Redesigning a nanobody against an Exiguobacterium monooxygenase

The surface this nanobody covers lies where helices meet a strand on the antibiotic biosynthesis monooxygenase from Exiguobacterium. It is a mixed patch, with aromatic and aliphatic side chains set among polar and charged ones.

Target sequence: MIQLIARIKAHPGQAEQLAHVIEGVILPSRAESGCLTYQAHRAKNDTHVFYFYEQWRDQKAFDDHVASAHYQTYRTDSANLVSDRSLTFLQDVSK

Starting nanobody: EVQLVESGGGLVKPGGSLRLSCAASGFTFSILAMAWFRQAPGKEREFVSAILRSGSTYYADSVKGRFTISRDNAKNSLYLQMNSLRAEDTAVYYCAASIADGGLVRLKGYYDYWGQGTLVTVSS

The predicted pose of the binder on its target:
């Protein structure tokens, strides 16, 4: 299982445009057969910051997501809106 | 743990050279693009150079002909050879990596991973 958190921060004045772009990638991503969890959230204390929490069945499922048309469109449409982006891959604390 | 660690920064006189390195570790997936960005005090982080897994390279106009980017895909290492250094090259230099496949390599929003930076000071 592949688990990650993505943190995405919009440029000043572009948070609502970024929210719209993010909204467009959610349902297509959840529809992928290898998707276990796909959630997008907005930080309460900074309206320009967004988080994705994602779980994918395996490495192939994640690679298929990255190669998908909806992911590539999301990256293209968001690139000019994002001032800061990071990915953190996770492992469970408890076994 | 996924990490990018820069090294090779330091103090150098104008006209001098430095070679920066970035070691990437903890990756279980393909890195499609790697880049160098830099940030001078009081300025925004700016694009310096990028290299794709294919070997295609990109440079900011201000560094063309002086800087050479390279990568070792087997080691997941990134390098920047900086020649003919000028005072305006003084900055913290950051290594960046992206899992996305696209042509927007000059934008900091394209990159998913960042190192903590290495300081380059060009001074008499």
């Amino acid at each position: 299982m592949i688990q990650l958190i993505a943190r995405i921060k919009a440029h000043p004045g572009q948070a609502e445009q970024l929210a719209h772009v993010i909204e467009g990638v959610i349902l297509p991503s959840r529809a992928e057969s290898g998707c276990l969890t796909y959630q997008a959230h907005r930080a309460k204390n900074d309206t320009h910051v967004f988080y994705f929490y994602e779980q994918w069945r395996d490495q192939k499922a994640f690679d298929d997501h990255v190669a998908s048309a909806h992911y590539q469109t999301y990256r293209t449409d968001s690139a000019n809106l994002v001032s800061d982006r990071s990915l953190t891959f996770l492992q469970d604390v408890s076994k | 743990e996924v990490q990018l660690v820069e090294s090779g920064g330091g103090l150098v006189k104008p006209g001098g050279s430095l070679r920066l390195s970035c070691a990437a570790s903890g990756f279980t997936f393909s890195i499609l693009a790697m880049a160098w960005f830099r940030q001078a005090p009081g300025k925004e982080r700016e694009f310096v150079s990028a290299i794709l897994r294919s070997g295609s390279t990109y440079y900011a106009d201000s560094v063309k002909g002086r800087f050479t980017i390279s990568r070792d895909n087997a080691k997941n290492s990134l390098y920047l050879q900086m020649n003919s250094l000028r005072a305006e090259d003084t900055a913290v230099y950051y290594c960046a990596a992206s899992i996305a496949d696209g042509g927007l390599v000059r934008l900091k929003g394209y990159y998913d991973y960042w190192g903590q930076g290495t300081l380059v000071t060009v001074s008499s």

Every structure here is predicted, and every outcome is computed from those structures rather than measured. Each trial makes substitutions in the current lead, the best binder so far, which at first is the starting nanobody. Residues are numbered sequentially along each chain, not by an antibody scheme, and CDR1, CDR2 and CDR3 are the nanobody's variable loops.

1. Q: What happens when CDR3 takes aspartate in place of Gly109, tryptophan in place of Tyr110 and histidine in place of Tyr113? A: The variant comes out behind in the prediction. Neither it nor the starting nanobody can be placed on the target with confidence, so contacts offer no explanation.

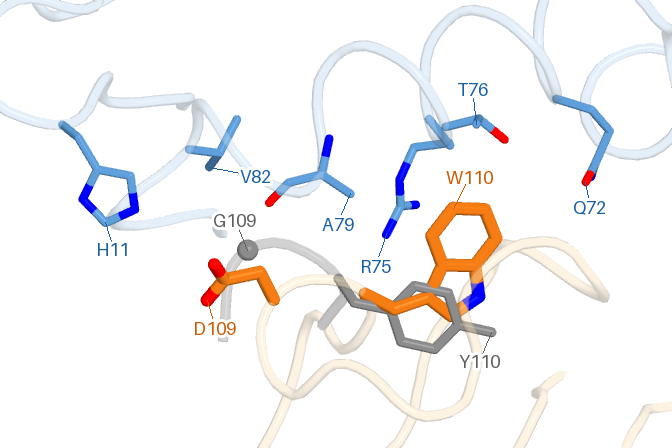
Aspartate in place of Gly109 and tryptophan in place of Tyr110, with old side chains gray, new ones orange and target residues, including Gln72, Arg75 and Ala79, blue. These views use one predicted model apiece and draw its polar contacts as dashes; the text goes by what most predictions agree on, which may be fewer bonds.

2. Q: How does a more positive CDR3 fare, with lysine in place of Tyr110 and arginine in place of Asp112? A: It also falls behind in the prediction. A ring and an acid give way to two long, basic side chains, but without a reliable pose their partners are unknown.

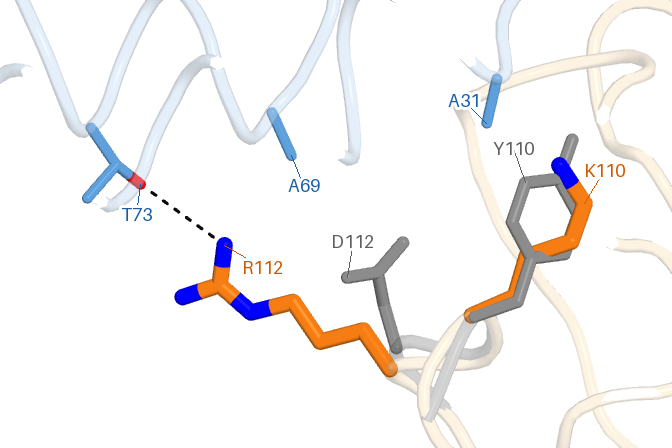
Lysine in place of Tyr110 and arginine in place of Asp112, in overlaid designs, with target Ala31, Ala69 and Thr73.

3. Q: What about lysine in place of Leu107 and asparagine in place of Tyr113, both in CDR3? A: The prediction puts this variant about level with the current lead, which stays. The loop is more polar, and its position on the target remains uncertain.

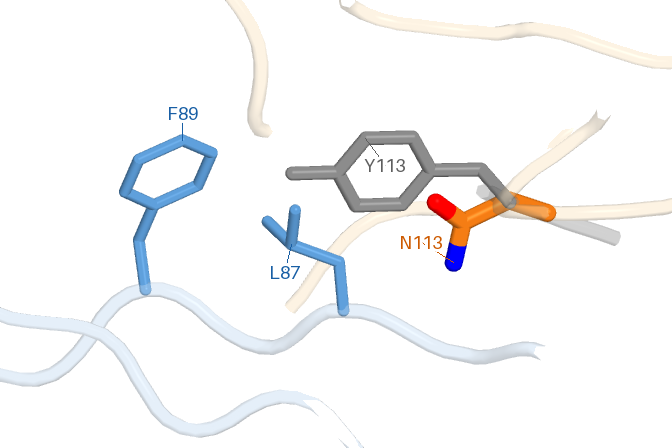
Asparagine in place of Tyr113, with target Leu87 and Phe89.

4. Q: What follows from asparagine in place of both Asp101 and Asp112 in CDR3? A: This design comes out behind. Each substitution removes a negative charge while roughly preserving shape, but no dependable structure shows whether either charge meets the target.

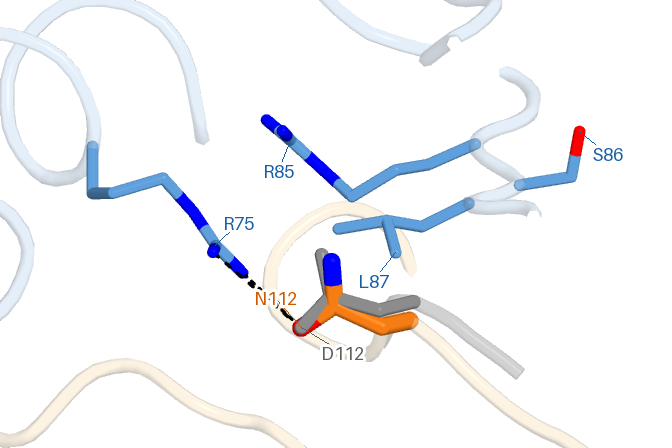
Asparagine in place of Asp112, with target Arg75, Arg85 and Leu87.

5. Q: What is the effect of glycine in place of Phe29 in CDR1, with leucine in place of Ile99 and aspartate in place of Ala100 in CDR3? A: The prediction places the trio behind the current lead. The binder still has no settled pose, so the cause is open.

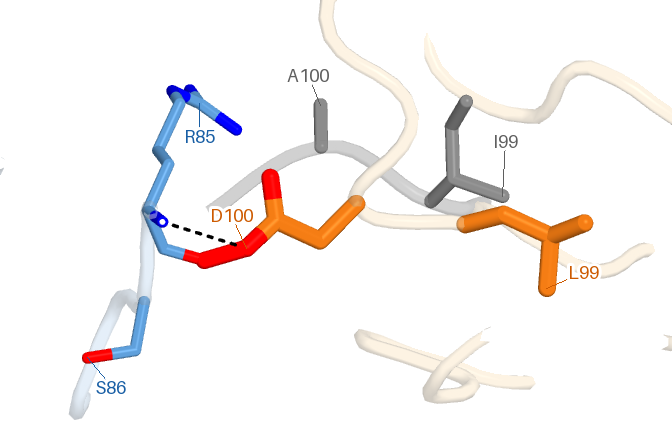
Leucine in place of Ile99 and aspartate in place of Ala100, in overlaid designs, with target Arg85 and Ser86.

6. Q: How does CDR3 do with serine in place of both Asp101 and Asp112, plus phenylalanine in place of Leu104? A: It ends up behind in the prediction. The same two acids are lost as in trial 4, which hints that at least one is useful, though there are no trustworthy contacts to confirm it.

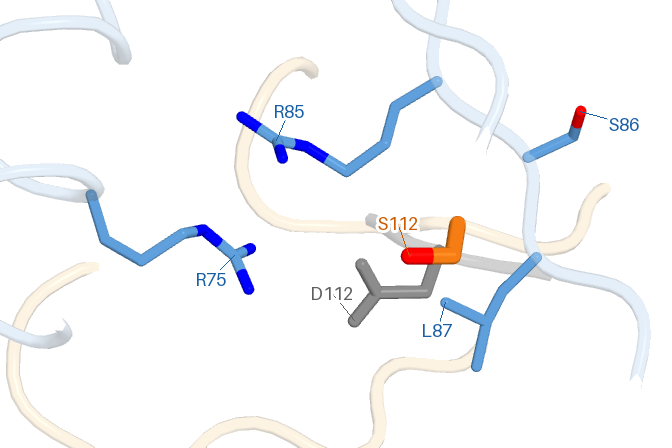
Serine in place of Asp112, with target Arg75, Arg85 and Leu87.

7. Q: What comes of tyrosine in place of Ser98 and asparagine in place of Tyr113, at opposite ends of CDR3? A: The pair comes out behind, and the starting nanobody remains the current lead. Its placement is again too uncertain to say why.

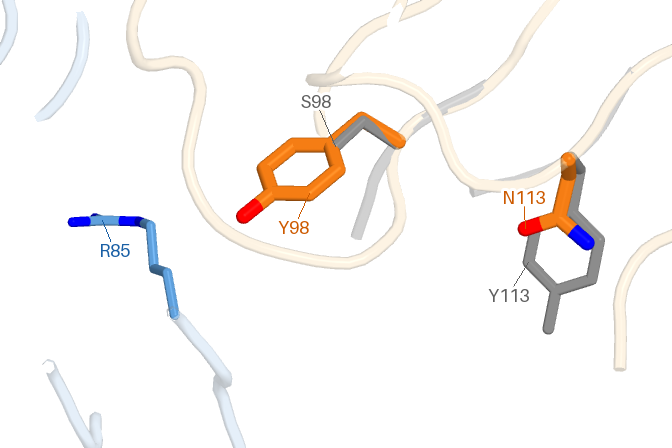
Tyrosine in place of Ser98 and asparagine in place of Tyr113, in overlaid designs, with target Arg85.

8. Q: What happens with tyrosine in place of Ile99 and asparagine in place of Tyr110, both in CDR3? A: The variant comes out far ahead in the prediction and becomes the current lead. For the first time, the binder has a well-defined pose. Its Tyr99 rests against target Phe62, Val66, Tyr71 and Leu87 and makes a backbone hydrogen bond with target Gln72, while its Asn110 makes one with target Arg75. A broad aromatic ring plausibly fills this hydrophobic patch better than isoleucine or leucine can, but the two substitutions arrive together, so neither earns sole credit.

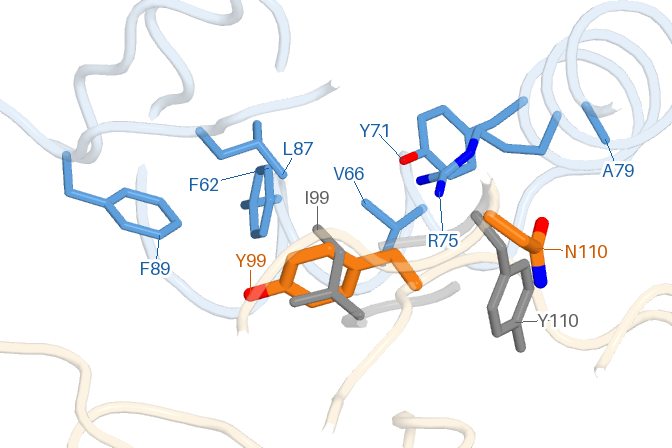
Tyrosine in place of Ile99 and asparagine in place of Tyr110, with target Phe62, Val66, Tyr71, Arg75 and Leu87.

9. Q: What about alanine in place of Leu32 in CDR1 and proline in place of Asp101 in CDR3? A: This design moves ahead in the prediction, and both substitutions carry forward. Binder position 32 has no consistent contact with the target in either form. Asp101 makes a backbone hydrogen bond with target Gln72, whereas Pro101 lies against target Gln72 and Arg75. Elsewhere, binder Asn110 gains contact with target Ala79, while binder Tyr99 and Leu104 lose their packing against target Leu87 and Thr76, respectively. Proline restricts the backbone and may steady the loop, though its effect is not isolated.

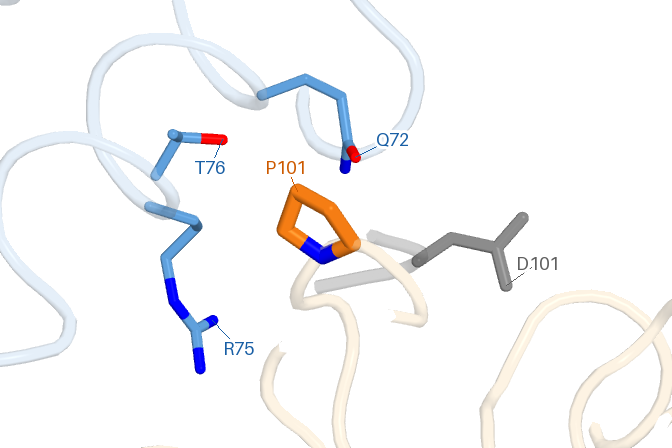
Proline in place of Asp101, with target Gln72, Arg75 and Thr76.

10. Q: How does a more acidic CDR3 fare, with glutamate in place of Ala100 and aspartate in place of Tyr111? A: It drops far behind in the prediction. In the current lead, Ala100 sits against target Arg75, and Tyr111 grazes target Arg75 and Arg85. Acids might seem natural partners for those arginines, yet the pose becomes uncertain. Perhaps position 100 needs compact, nonpolar packing more than an opposite charge, although either substitution could be responsible.

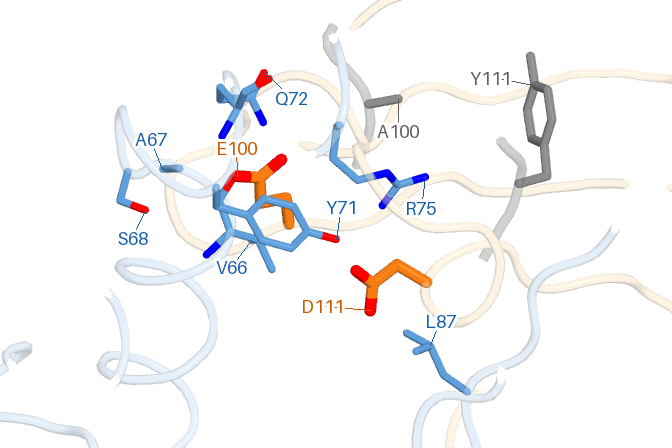
Glutamate in place of Ala100 and aspartate in place of Tyr111, in overlaid designs, with target Tyr71, Gln72 and Arg75.

11. Q: What follows from lysine in place of Leu52 in CDR2, with valine in place of Ala100 and isoleucine in place of Tyr111 in CDR3? A: The prediction puts this variant ahead, and all three join the current lead. Binder position 52 has no lasting target contact before or after. Val100 leans on target Arg75 as alanine does, and Ile111 only brushes target Arg85. Binder Pro101 loosens from target Gln72 and Arg75, and binder Leu107 from target Ala79. Valine may fit the arginine's hydrocarbon stem better, but the contacts do not clearly explain the gain.

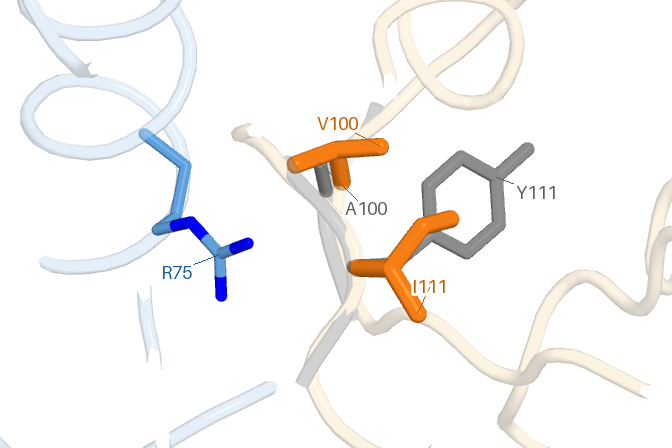
Valine in place of Ala100 and isoleucine in place of Tyr111, with target Arg75.

12. Q: What is the effect of valine in place of Ile31 in CDR1 and isoleucine in place of Tyr99 in CDR3? A: The design comes out far behind. In the current lead, Ile31 touches target Asp63, while Tyr99 packs against target Phe62 and Val66 and keeps its backbone hydrogen bond with Gln72. The variant cannot be reliably placed, even with binder Asn110 retained. Losing the ring is the likelier cause, though shortening residue 31 may contribute.

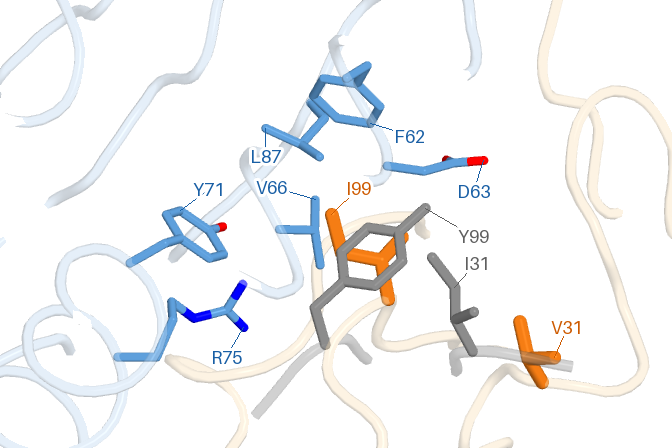
Valine in place of Ile31 and isoleucine in place of Tyr99, with target Phe62, Asp63 and Val66.

13. Q: What comes of aspartate in place of Asn110 and tyrosine in place of Asp112 in CDR3? A: This pair lands behind in the prediction. In the current lead, Asp112 forms a salt bridge with target Arg75 and touches Leu87, while Asn110 meets target Arg75 and Ala79. In the variant, Asp110 takes over the salt bridge, and Tyr112 packs against target Phe62, Arg85, Leu87 and Phe89, with hydrogen bonds to Tyr71 and Arg85. The binder shifts, its Phe27 and Thr28 gaining contacts with target Gln59 and Asp63. However, its Val2, Tyr99 and Tyr113 lose their hold on target Phe89, Phe62 and Leu87, respectively. The new ring seems to compete for surface that other binder residues already cover.

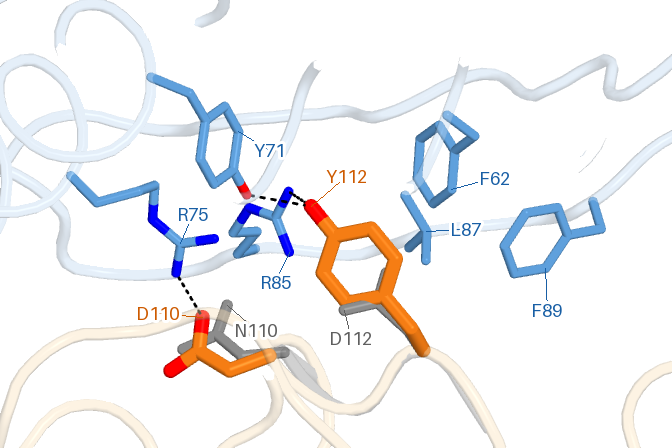
Aspartate in place of Asn110 and tyrosine in place of Asp112, in overlaid designs, with target Phe62, Arg75, Arg85 and Leu87.

14. Q: What if the ring moves along CDR3, with isoleucine in place of Tyr99 and tyrosine in place of Pro101? A: The prediction leaves this variant far behind. Binder Pro101 only skims target Gln72, Arg75 and Thr76, whereas Tyr99 is seated against target Phe62 and Val66. With both replaced, no clear pose remains, suggesting that a ring at 101 cannot stand in for one at 99.

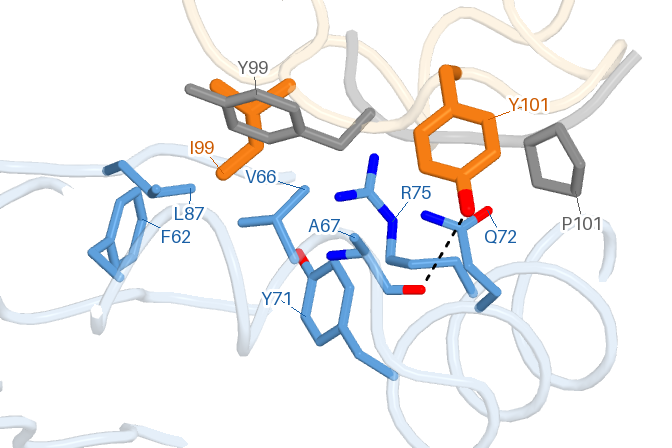
Isoleucine in place of Tyr99 and tyrosine in place of Pro101, with target Phe62, Val66 and Gln72.

15. Q: How does CDR3 do with tyrosine in place of both Pro101 and Ile111? A: It comes out far behind in the prediction. Binder Tyr101 packs against target Ala67 and Gln72, with a backbone hydrogen bond to the latter, and binder Leu107 regains target Ala79. Tyr111, like isoleucine, merely grazes target Arg85. These added contacts do not explain the drop. Since earlier leads tolerate Tyr111, suspicion falls on the bulky ring at 101, but that is an inference.

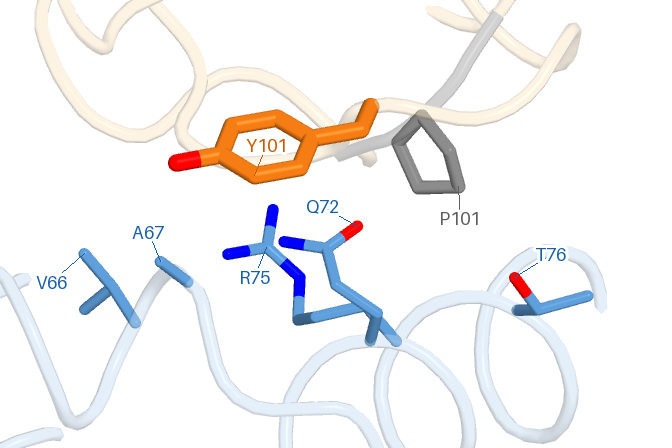
Tyrosine in place of Pro101, with target Ala67, Gln72 and Arg75.

16. Q: What happens with isoleucine in place of Tyr99 and glutamine in place of Val100 in CDR3? A: The design finishes far behind in the prediction. It gives up the ring that meets target Phe62 and Val66 and the compact side chain that meets target Arg75, and its pose is uncertain. Every return to Ile99 has this result, which points to Tyr99 as an anchor, although a second substitution accompanies each.

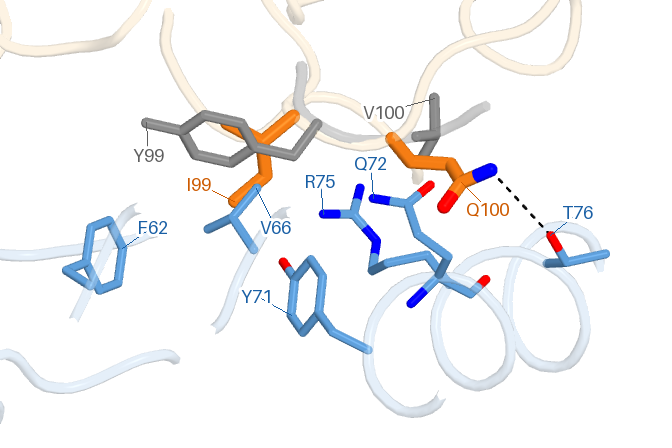
Isoleucine in place of Tyr99 and glutamine in place of Val100, with target Phe62, Val66 and Arg75.

17. Q: What about leucine in place of Ile31 in CDR1 and isoleucine in place of Gly109 in CDR3? A: The variant comes out behind. Binder Leu31 preserves the contact with target Asp63. Where Gly109 only brushes the target from Val82 to Arg85, Ile109 presses against Val82, Asp84 and Arg85, and binder Pro101 regains target Gln72. Yet binder Val2, Asn110 and Tyr113 lose their packing against target Phe89, Ala79 and Leu87, respectively. Bulk at 109 may ease these residues away from their partners.

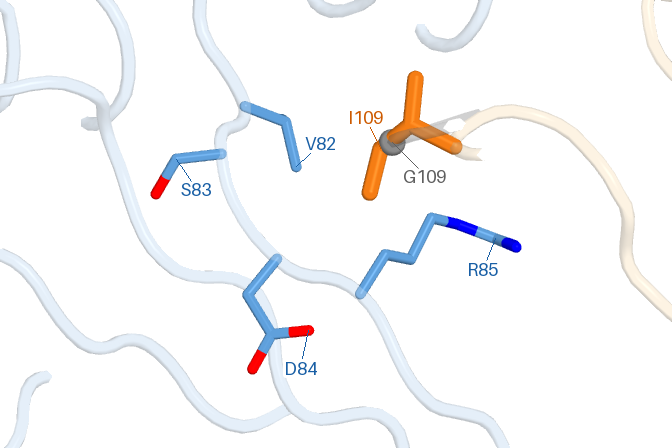
Isoleucine in place of Gly109, with target Val82, Asp84 and Arg85.

The best design overall is that of trial 11, which comes out far ahead of the start and has a confidently predicted interface. It carries the new residues Ala32, Lys52, Tyr99, Val100, Pro101, Asn110 and Ile111.

Final nanobody: EVQLVESGGGLVKPGGSLRLSCAASGFTFSIAAMAWFRQAPGKEREFVSAIKRSGSTYYADSVKGRFTISRDNAKNSLYLQMNSLRAEDTAVYYCAASYVPGGLVRLKGNIDYWGQGTLVTVSS

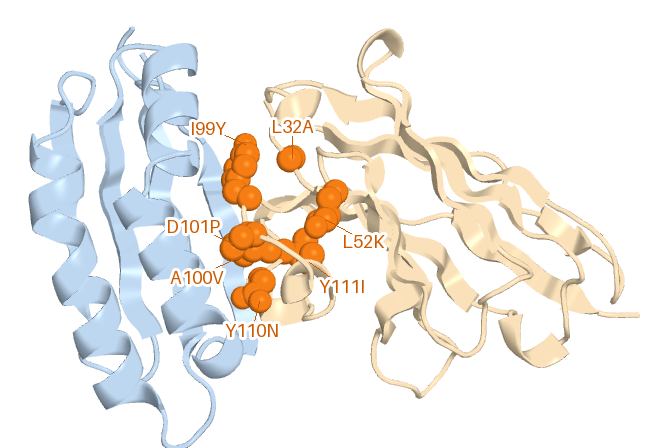
The whole final complex, with the target pale blue, the binder pale orange and side chains that differ from the start as orange spheres.

On this target's helices, the predictions favor an aromatic ring at binder position 99, where tyrosine meets target Phe62 and Val66. Around target Arg75, they favor a small nonpolar side chain at 100, asparagine with its backbone hydrogen bond at 110, and aspartate with its salt bridge at 112. On the strand, binder Tyr113 covers target Leu87 and Phe89, and framework Val2 also meets Phe89. At the edges, binder Thr28 hydrogen-bonds to target Asp63, binder Ile31 rests against the same residue, and binder Leu104 and Asn110 touch target Ala79.

Because substitutions always come in groups here, each single-position preference is an inference. With that caution, the predictions favor keeping Tyr99 and Pro101, avoiding acidic or long polar side chains at 100, and avoiding bulk at 101, 109 and 112, where larger side chains add contacts yet their designs come out behind.